Q: How does an antibody grip a largely helical surface where charged glutamates and lysines sit beside small alanines? The charges need water or polar partners, while the alanines offer little to hold. That is the problem on this putative pterin-4-alpha-carbinolamine dehydratase from Stanieria cyanosphaera.

The target is: MFLLSQKILKFLVAFGVTLLLFNNIKIVKANAETMLMNQTEINQQIQSLSGWTTDGKKITRTFKFKDFVDAIAFVNKLVEPAEAAGHHPDLSISYNKVTVNLTTHDAGGITQKDFDLAQQITQLAE

The starting antibody Fv is: VH: EVKLLESGGGLVKPGGSLKLSCTASGINLGNWTQSWVRQIPEKRLEWVASINLIDNTHYPDSVAGRFTISRDNVRNILYLQMSSLRSEDTALYYCARGLFLDYWGQGTLVTVSS VL: DIVMTQAAFSNPVTLGTSASISCRSTKSLLDSNGITKLYWYLQKPGQSPQLLIYQLSNRASGVPNRFSSSGSGTDFTLRISRVEAEDVGVYYCAQLSYETKTFGGGTKLEIK

The predicted pose of the binder on its target:
């Protein structure tokens, strides 16, 4: 009786925690899906951005500069637009190359925020 | 430490012209939007010009066509060219950094009077 | 243009107590990124404006946590807990977009 009661209690607690986690995940997933772009929208917008590519989960461009000084100068110009948008790229710097990755982590994929910031970043490189 | 220092204010007659300068140190002006904001003493603040990272400019209707914002990124200086000045342009003129206006100079006084 | 409206004076407060300053905009300041473009500045006597709050509720660097801001898309409140003598000055709200920037008329904080 007591051992069976403990197993039932552990099951009910685990089930209740799972339901709470599942409901929170469901709410986050639903919000993310209302922000997520579908493949047609992604394909349309990527075509209008020079030099950007996508794997369906993020958009990416590598910018090449004369030297490291110019690469760092470009990175410093990204601060204001990223802060103003409340949206930040993932950056990799290899000497004179800057690789910019944009995705919306909270959404689990690509949103309009990623394309809007990519357009601004492209203009800063021109 | 970021420092913005305005200069070039003074007394000018209506219809006249004046060019303000803002010298920056501790930042590179080319990395930030820059703005001019004016204040009549003990009165409200009025934005009058901005220039963004790609040199696009914006002005309110009150000064459009009369004021021109520009910058020299090599010398790290922001400018405001004012022309066709009116008595209502009398104010303390500040330069301010960024889209957030997070750093301000001390201001330079422009007085437009007969 | 977006008009920002503030009362010229706050209700006078006793040092060490709380103050609230209201601001209203004629249009929503919420942008398509979910960022509310509402800013607060303090101008102490004889000084330039200084940024207190950016994008509705974020404190600028060096601003004490006794300053806070909240609101909707058109109605905003700056709260100051434990008011100190150095908090005296004029508080401005502002909307700052790429194309336009407008300030409220300012609210003078009064100490009893």
């Amino acid at each position: 009786m007591f051992l069976l009661s403990q197993k039932i209690l552990k099951f009910l607690v685990a089930f209740g925690v799972t339901l709470l986690l599942f409901n929170n995940i469901k709410i986050v997933k639903a919000n993310a899906e209302t922000m997520l772009m579908n493949q047609t929208e992604i394909n349309q917008q990527i075509q209008s951005l020079s030099g950007w590519t996508t794997d369906g989960k993020k958009i990416t461009r590598t910018f090449k500069f004369k030297d490291f000084v110019d690469a760092i100068a470009f990175v410093n110009k990204l601060v204001e637009p990223a802060e103003a948008a409340g949206h930040h790229p993932d950056l990799s710097i290899s000497y004179n190359k800057v690789t910019v990755n944009l995705t919306t982590h909270d959404a689990g994929g690509i949103t309009q925020k990623d394309f809007d910031l990519a357009q601004q970043i492209t203009q800063l490189a021109e | 430490e970021v420092k913005l220092l305005e200069s070039g204010g003074g007394l000018v007659k209506p219809g006249g012209s004046l060019k303000l300068s803002c010298t920056a140190s501790g930042i590179n002006l080319g990395n930030w939007t820059q703005s001019w904001v004016r204040q009549i003493p003990e009165k409200r603040l009025e934005w009058v010009a901005s220039i963004n990272l790609i040199d696009n400019t914006h002005y309110p209707d009150s000064v459009a066509g009369r004021f021109t914002i520009s910058r020299d990124n090599v010398r790290n200086i922001l400018y405001l060219q004012m022309s066709s000045l009116r008595s209502e342009d009398t104010a303390l003129y500040y330069c301010a950094r960024g889209l957030f206006l997070d750093y301000w100079g001390q201001g330079t006084l422009v007085t437009v009077s007969s | 243009d977006i008009v920002m409206t503030q009362a010229a004076f706050s209700n006078p407060v006793t040092l060490g107590t709380s103050a609230s300053i209201s601001c209203r905009s004629t249009k929503s300041l919420l942008d398509s990124n979910g960022i509310t473009k509402l800013y607060w500045y303090l101008q102490k006597p004889g000084q330039s404006p200084q940024l207190l709050i950016y994008q509705l509720s974020n404190r600028a660097s060096g601003v004490p946590n006794r300053f806070s801001s909240s609101g909707s898309g058109t109605d905003f409140t700056l709260r100051i807990s434990r008011v100190e003598a150095e908090d005296v000055g004029v508080y401005y709200c502002a909307q700052l977009s790429y194309e336009t920037k407008t300030f409220g008329g300012g609210t003078k904080l009064e100490i009893k």

A: All structures and binding effects here are predictions, not measurements, and may be mistaken. HC and LC mark the antibody's heavy and light chains, each numbered sequentially. At the start, HC Thr33 and the HC Leu99 backbone hydrogen-bond to target Glu80, with HC Trp32 packed alongside.

Q: What do HC p.Gly98Ala, LC p.Ile35Leu and LC p.Glu99Thr do?

A: They are predicted to leave stability about unchanged, so the start remains the running best. In CDR-L1, LC Ile35 grazes target Ala84, Ala85 and Gly86, whereas leucine settles against Ala85. HC position 98 only brushes target Glu80 either way, and LC position 99 has no lasting contact.

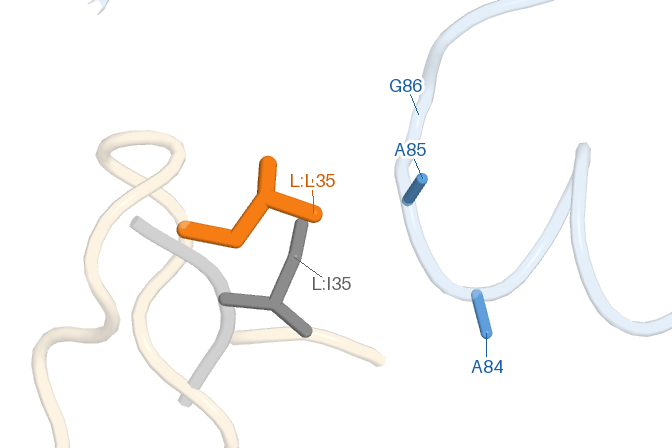
LC p.Ile35Leu near target Ala84, Ala85 and Gly86, with the old side chain gray, the new orange and the target blue. In every panel, a dashed line is a polar contact in that particular model; the discussion ignores those that don't recur across predictions.

Q: What about HC p.Ile54Trp with HC p.Leu99Ile?

A: The pair is predicted to destabilize the complex greatly. HC Ile54 skims target Gln123 and Leu124, and HC Leu99 in CDR-H3 holds target Glu80. No reliable pose emerges, so the new contacts are unknown. Tryptophan's bulk or isoleucine's branching near the backbone could spoil the fit.

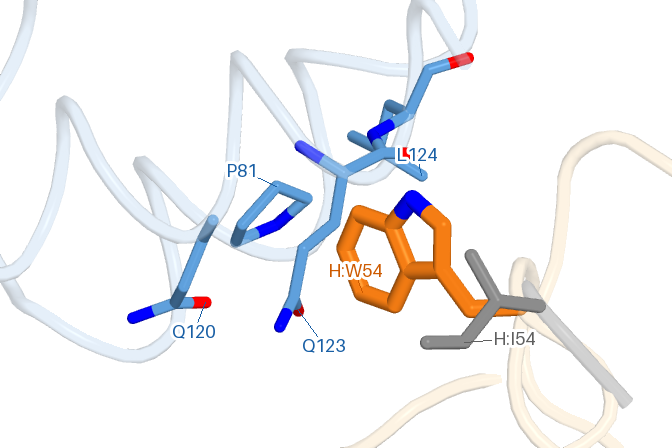
HC p.Ile54Trp overlaid on the earlier pose, near target Pro81, Gln120, Gln123 and Leu124.

Q: And HC p.Ile54Leu, HC p.Asn56Ser, LC p.Thr100Ser and LC p.Lys101Phe?

A: This design is predicted to stabilize the complex and becomes the running best. HC Leu54 in CDR-H2 rests against target Gln123, which isoleucine only skims, and LC Ile35 now packs against target Gly86. The other mutated positions make no steady contact before or after. Leucine's shape may fit better, but its contribution is not isolated.

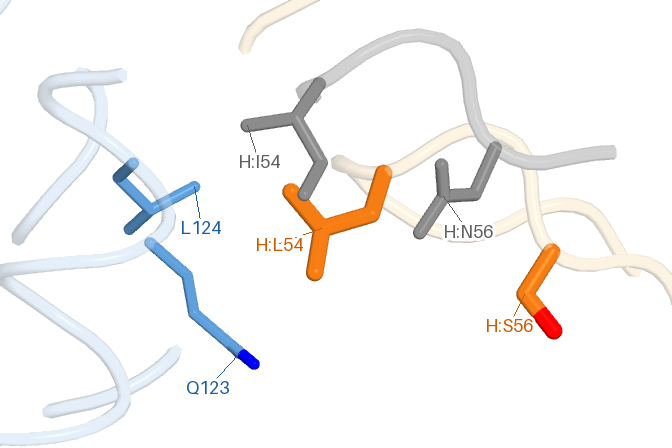
HC p.Ile54Leu and HC p.Asn56Ser with target Gln123 and Leu124.

Q: How do HC p.Leu54Glu and HC p.Phe100His fare?

A: Strong destabilization is predicted. The mutations replace hydrophobic packing on target Gln123, by HC Leu54, and on target Glu83 and Ala84, by HC Phe100. The design cannot be placed confidently, perhaps because these more polar side chains cost more to bury.

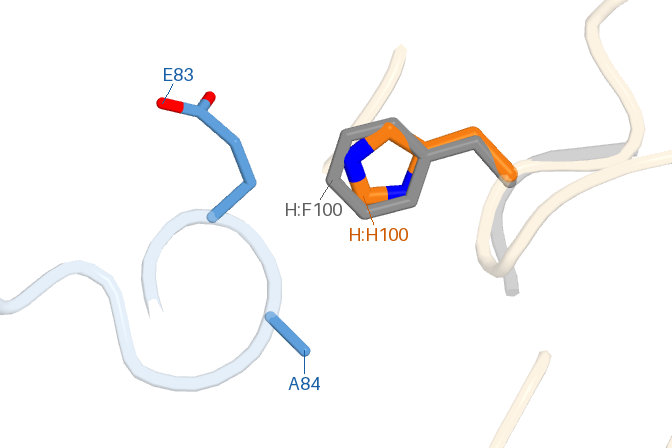
HC p.Phe100His overlaid on the earlier pose, near target Glu83 and Ala84.

Q: What follows from HC p.Gly98Leu with LC p.Asp31Gly, LC p.Ser32Thr and LC p.Ile35Val?

A: They are predicted to destabilize the complex severely, leaving its geometry uncertain. HC Gly98 lies at the edge of target Glu80, where leucine may not fit, and valine shortens the LC side chain resting on target Gly86. LC Asp31 and Ser32 have no steady target contact, though they might shape their loop.

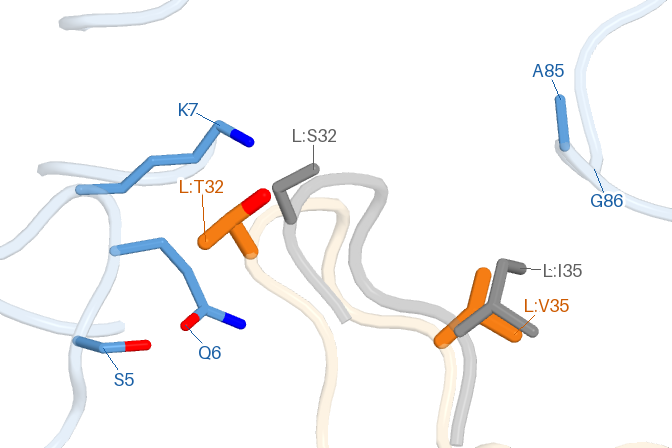
LC p.Ile35Val and LC p.Ser32Thr overlaid on the earlier pose, near target Ser5, Gln6, Lys7, Ala85 and Gly86.

Q: What about HC p.Gln34Met, HC p.Gly98Ala and LC p.Ile35Leu?

A: These are predicted to stabilize the complex, and all carry forward into the running best. LC position 35 shifts its packing from target Gly86 to Ala85, while HC Met34 and Ala98 make no steady contact. HC Leu99 loses its backbone hydrogen bond to target Glu80 but gains packing on Glu83 and Ala84. HC Leu53 releases target Lys77, and HC Phe100 releases target Ala84.

The alanine and leucine also appear in the earlier neutral design, so methionine may help from within the antibody, but other residues differ too.

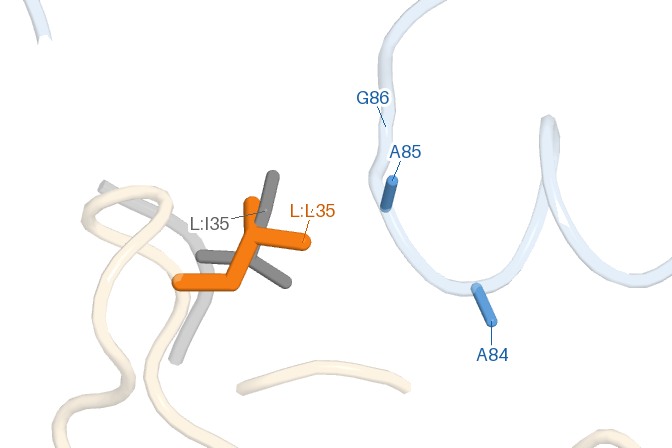
LC p.Ile35Leu with target Ala84, Ala85 and Gly86.

Q: And HC p.Trp32Asn, HC p.Thr33Val, HC p.Phe100Arg and LC p.Asn33Phe?

A: The prediction is a large destabilization, with no dependable pose. HC Trp32 covers target Val79 and Glu80, HC Phe100 meets target Glu83, and LC Asn33 contacts target Ala85 and Lys113. Valine resembles HC Thr33 in shape but lacks a hydroxyl to offer target Glu80. Any of these changes could matter.

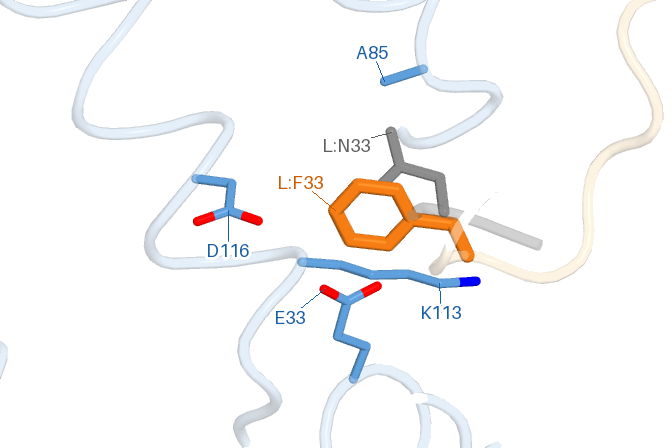
LC p.Asn33Phe overlaid on the earlier pose, near target Glu33, Ala85, Lys113 and Asp116.

Q: What happens with HC p.Ser56Asn, LC p.Leu35Ile and LC p.Ser100Thr?

A: Restoring these starting residues is predicted to destabilize the complex greatly, and no trustworthy pose results. Of the residues replaced, only LC Leu35 steadily touches the target, at Ala85. Earlier designs accommodate isoleucine there, so the contacts do not explain so large an effect.

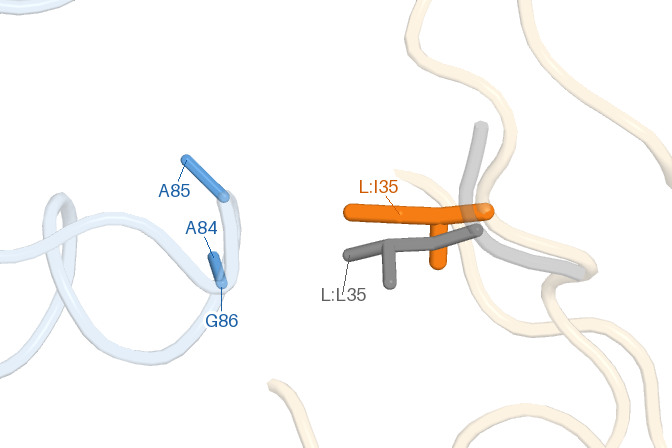
LC p.Leu35Ile overlaid on the earlier pose, near target Ala84, Ala85 and Gly86.

Q: How about HC p.Trp32Asp with HC p.Leu99Val?

A: Together they are predicted to destabilize the complex sharply. The new contacts are unresolved, but aspartate would replace a broad ring with a negative charge beside target Glu80, inviting repulsion. Valine may also fall short of leucine's reach across target Glu80, Glu83 and Ala84.

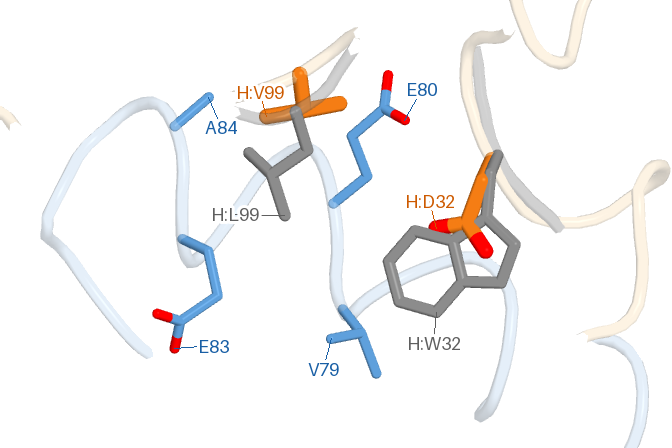
HC p.Leu99Val and HC p.Trp32Asp overlaid on the earlier pose, near target Val79, Glu80, Glu83 and Ala84.

Q: And HC p.Leu99Val with LC p.Asn33Pro?

A: Severe destabilization is again predicted, without a settled pose. Besides shortening HC Leu99, this alters LC Asn33, which lies against target Ala85 and makes a backbone hydrogen bond with Lys113. Proline restricts the backbone and could disturb that arrangement.

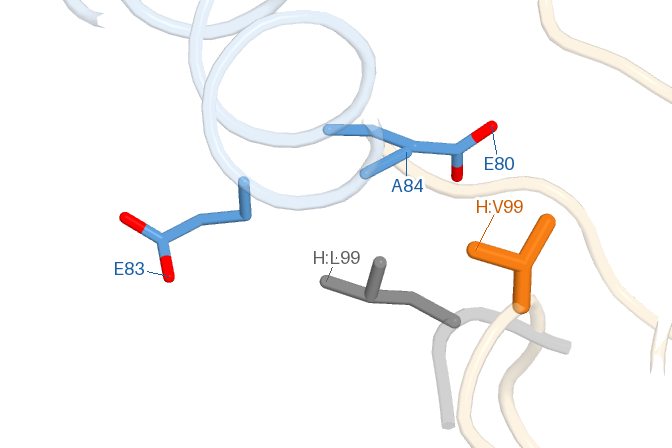
HC p.Leu99Val overlaid on the earlier pose, near target Glu80, Glu83 and Ala84.

Q: What do HC p.Asn31Ser, HC p.Thr33Tyr and LC p.Leu35Ile give?

A: They are predicted to destabilize the complex greatly, and the antibody sits differently. The old residues contact target Asn76, Glu80 and Ala85, respectively. Now HC Ser31 hydrogen-bonds to target Gln45 and Asp116 and touches Gln112, HC Tyr33 rests on target Ser48, and LC Ile35 has no steady partner. Tyrosine may be too large for threonine's place beside target Glu80.

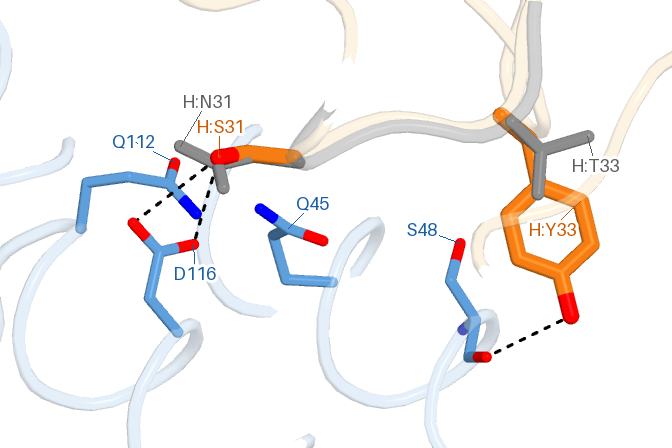
HC p.Asn31Ser and HC p.Thr33Tyr near target Gln45, Ser48, Gln112 and Asp116, with the old binder overlaid on the new pose.

Q: What about HC p.Leu53Asp, HC p.Phe100Asn and LC p.Asn33Val?

A: This combination is predicted to destabilize the complex heavily and has no clear pose. HC Leu53 lies against target Glu80 and Leu124, an acid and a hydrophobe, neither likely to welcome aspartate. The design also removes the ring on target Glu83 and alters the partner of target Lys113.

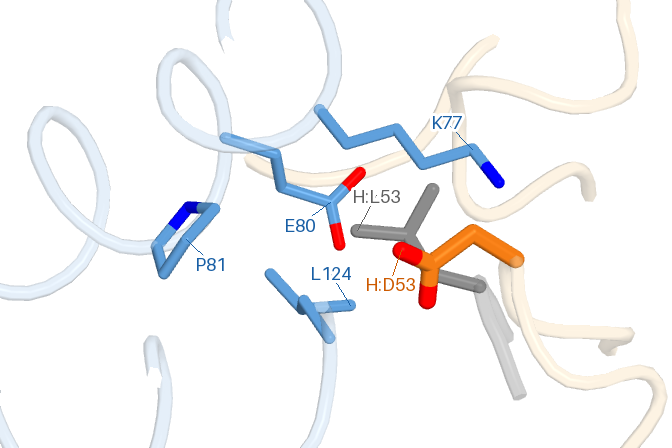
HC p.Leu53Asp overlaid on the earlier pose, near target Lys77, Glu80, Pro81 and Leu124.

Q: And HC p.Asn31Ile, HC p.Leu99Met and HC p.Phe100Ile?

A: A large destabilization is predicted, with the placement uncertain. HC Asn31 meets polar target Asn76, while HC Leu99 and Phe100 together cover target Glu80, Glu83 and Ala84. Both CDR-H3 replacements remain hydrophobic, so shape may matter there, unless the CDR-H1 mutation is responsible.

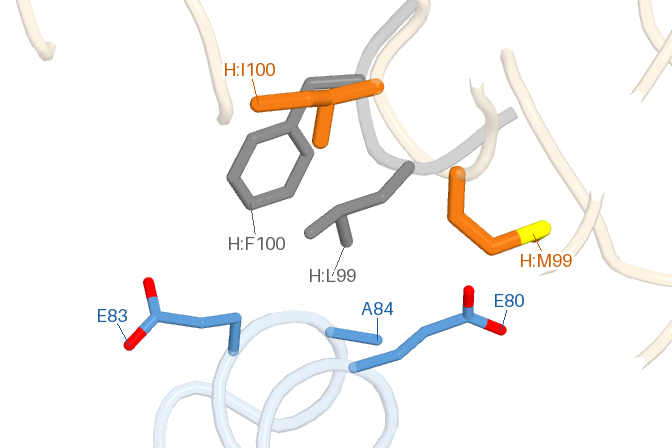
HC p.Leu99Met and HC p.Phe100Ile overlaid on the earlier pose, near target Glu80, Glu83 and Ala84.

Q: How do HC p.His58Asn and LC p.Tyr98Pro fare?

A: They are predicted to stabilize the complex, making this the running best. Neither position has a steady target contact just before or after the change; the starting design's hydrogen bond from LC Tyr98 to target Gln120 is already gone. HC Leu53 regains packing on target Lys77. An indirect effect on loop shape is possible, but the contacts do not establish the cause.

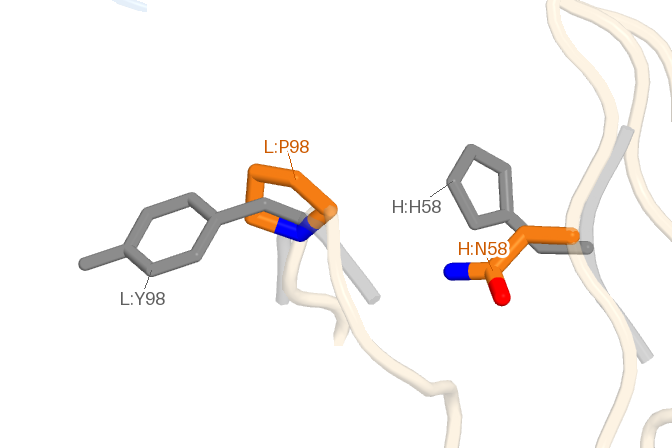
LC p.Tyr98Pro and HC p.His58Asn, with no target residue near enough to draw.

Q: What about HC p.Trp32Leu, HC p.Leu53Met and HC p.Leu99Tyr?

A: These mutations are predicted to destabilize the complex strongly, and no convincing pose appears. They shrink the cover over target Val79 and Glu80, put a more flexible chain by target Lys77 and Leu124, and add bulk at target Glu80, Glu83 and Ala84. Hydrophobic character alone seems insufficient.

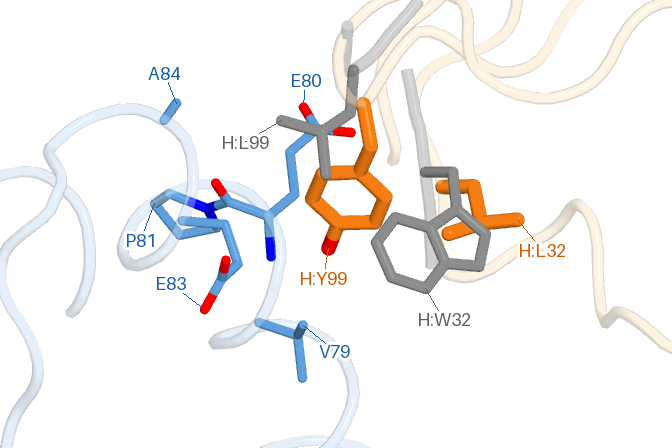
HC p.Leu99Tyr and HC p.Trp32Leu overlaid on the earlier pose, near target Val79, Glu80, Pro81, Glu83 and Ala84.

Q: And HC p.Leu53Glu, LC p.Asn33Leu and LC p.Lys37Trp?

A: Major destabilization is predicted, and the new contacts cannot be assigned. LC Lys37 hydrogen-bonds to the backbone of target Ala84, which rigid tryptophan may struggle to reproduce. The design also replaces HC Leu53, against target Lys77 and Leu124, and LC Asn33, against target Ala85 and Lys113, so no single cause is clear.

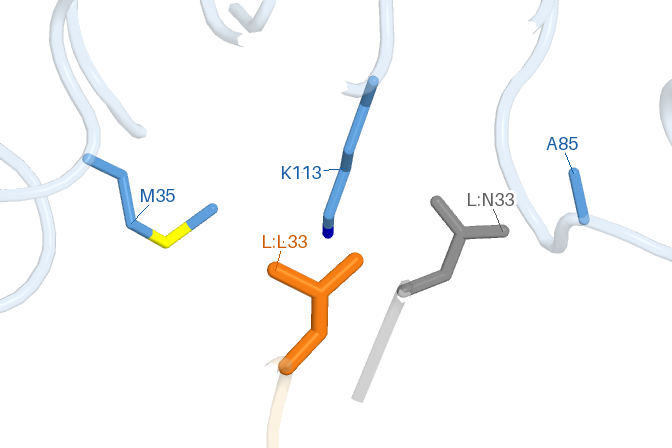
LC p.Asn33Leu overlaid on the earlier pose, near target Met35, Ala85 and Lys113.

Q: Which design is best overall?

A: It combines HC p.Gln34Met, p.Ile54Leu, p.Asn56Ser, p.His58Asn and p.Gly98Ala with LC p.Ile35Leu, p.Tyr98Pro, p.Thr100Ser and p.Lys101Phe. Together these are predicted to stabilize the complex greatly relative to the start, with a confidently modelled interface.

Its sequence is: VH: EVKLLESGGGLVKPGGSLKLSCTASGINLGNWTMSWVRQIPEKRLEWVASINLLDSTNYPDSVAGRFTISRDNVRNILYLQMSSLRSEDTALYYCARALFLDYWGQGTLVTVSS VL: DIVMTQAAFSNPVTLGTSASISCRSTKSLLDSNGLTKLYWYLQKPGQSPQLLIYQLSNRASGVPNRFSSSGSGTDFTLRISRVEAEDVGVYYCAQLSPESFTFGGGTKLEIK

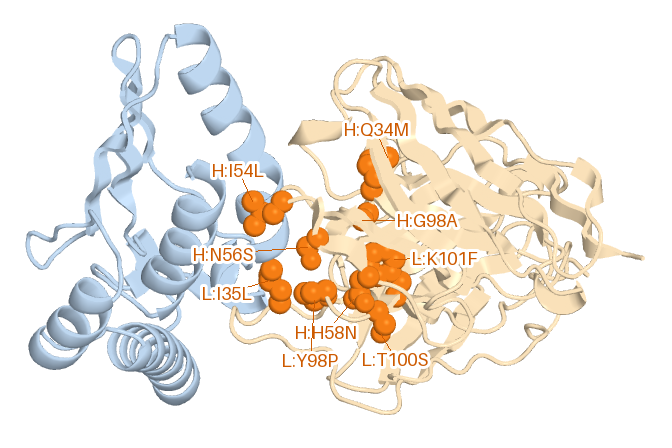
The whole final complex, with the target pale blue, the binder pale orange and side chains that differ from the start as orange spheres.

Q: What does this target want from a binder?

A: The predictions favor a small hydrogen-bonding side chain, HC Thr33, at target Glu80, with aromatic HC Trp32 and Phe100 and aliphatic HC Leu99 packed along that helix and polar HC Asn31 by target Asn76. They favor leucines at HC 53 and 54 against target Lys77, Gln123 and Leu124, and at LC 35 against target Ala85. Polar LC Lys37 and Gln55 reach the backbone of target Ala84, while LC Asn33 meets target Lys113.

They disfavor designs that put acids at HC 32, 53 or 54, or replace HC Trp32, Thr33, Leu53, Leu99, Phe100 or LC Asn33, though these mutations always come with others. The predicted gains come from keeping that core while adjusting its rim and the residues behind it.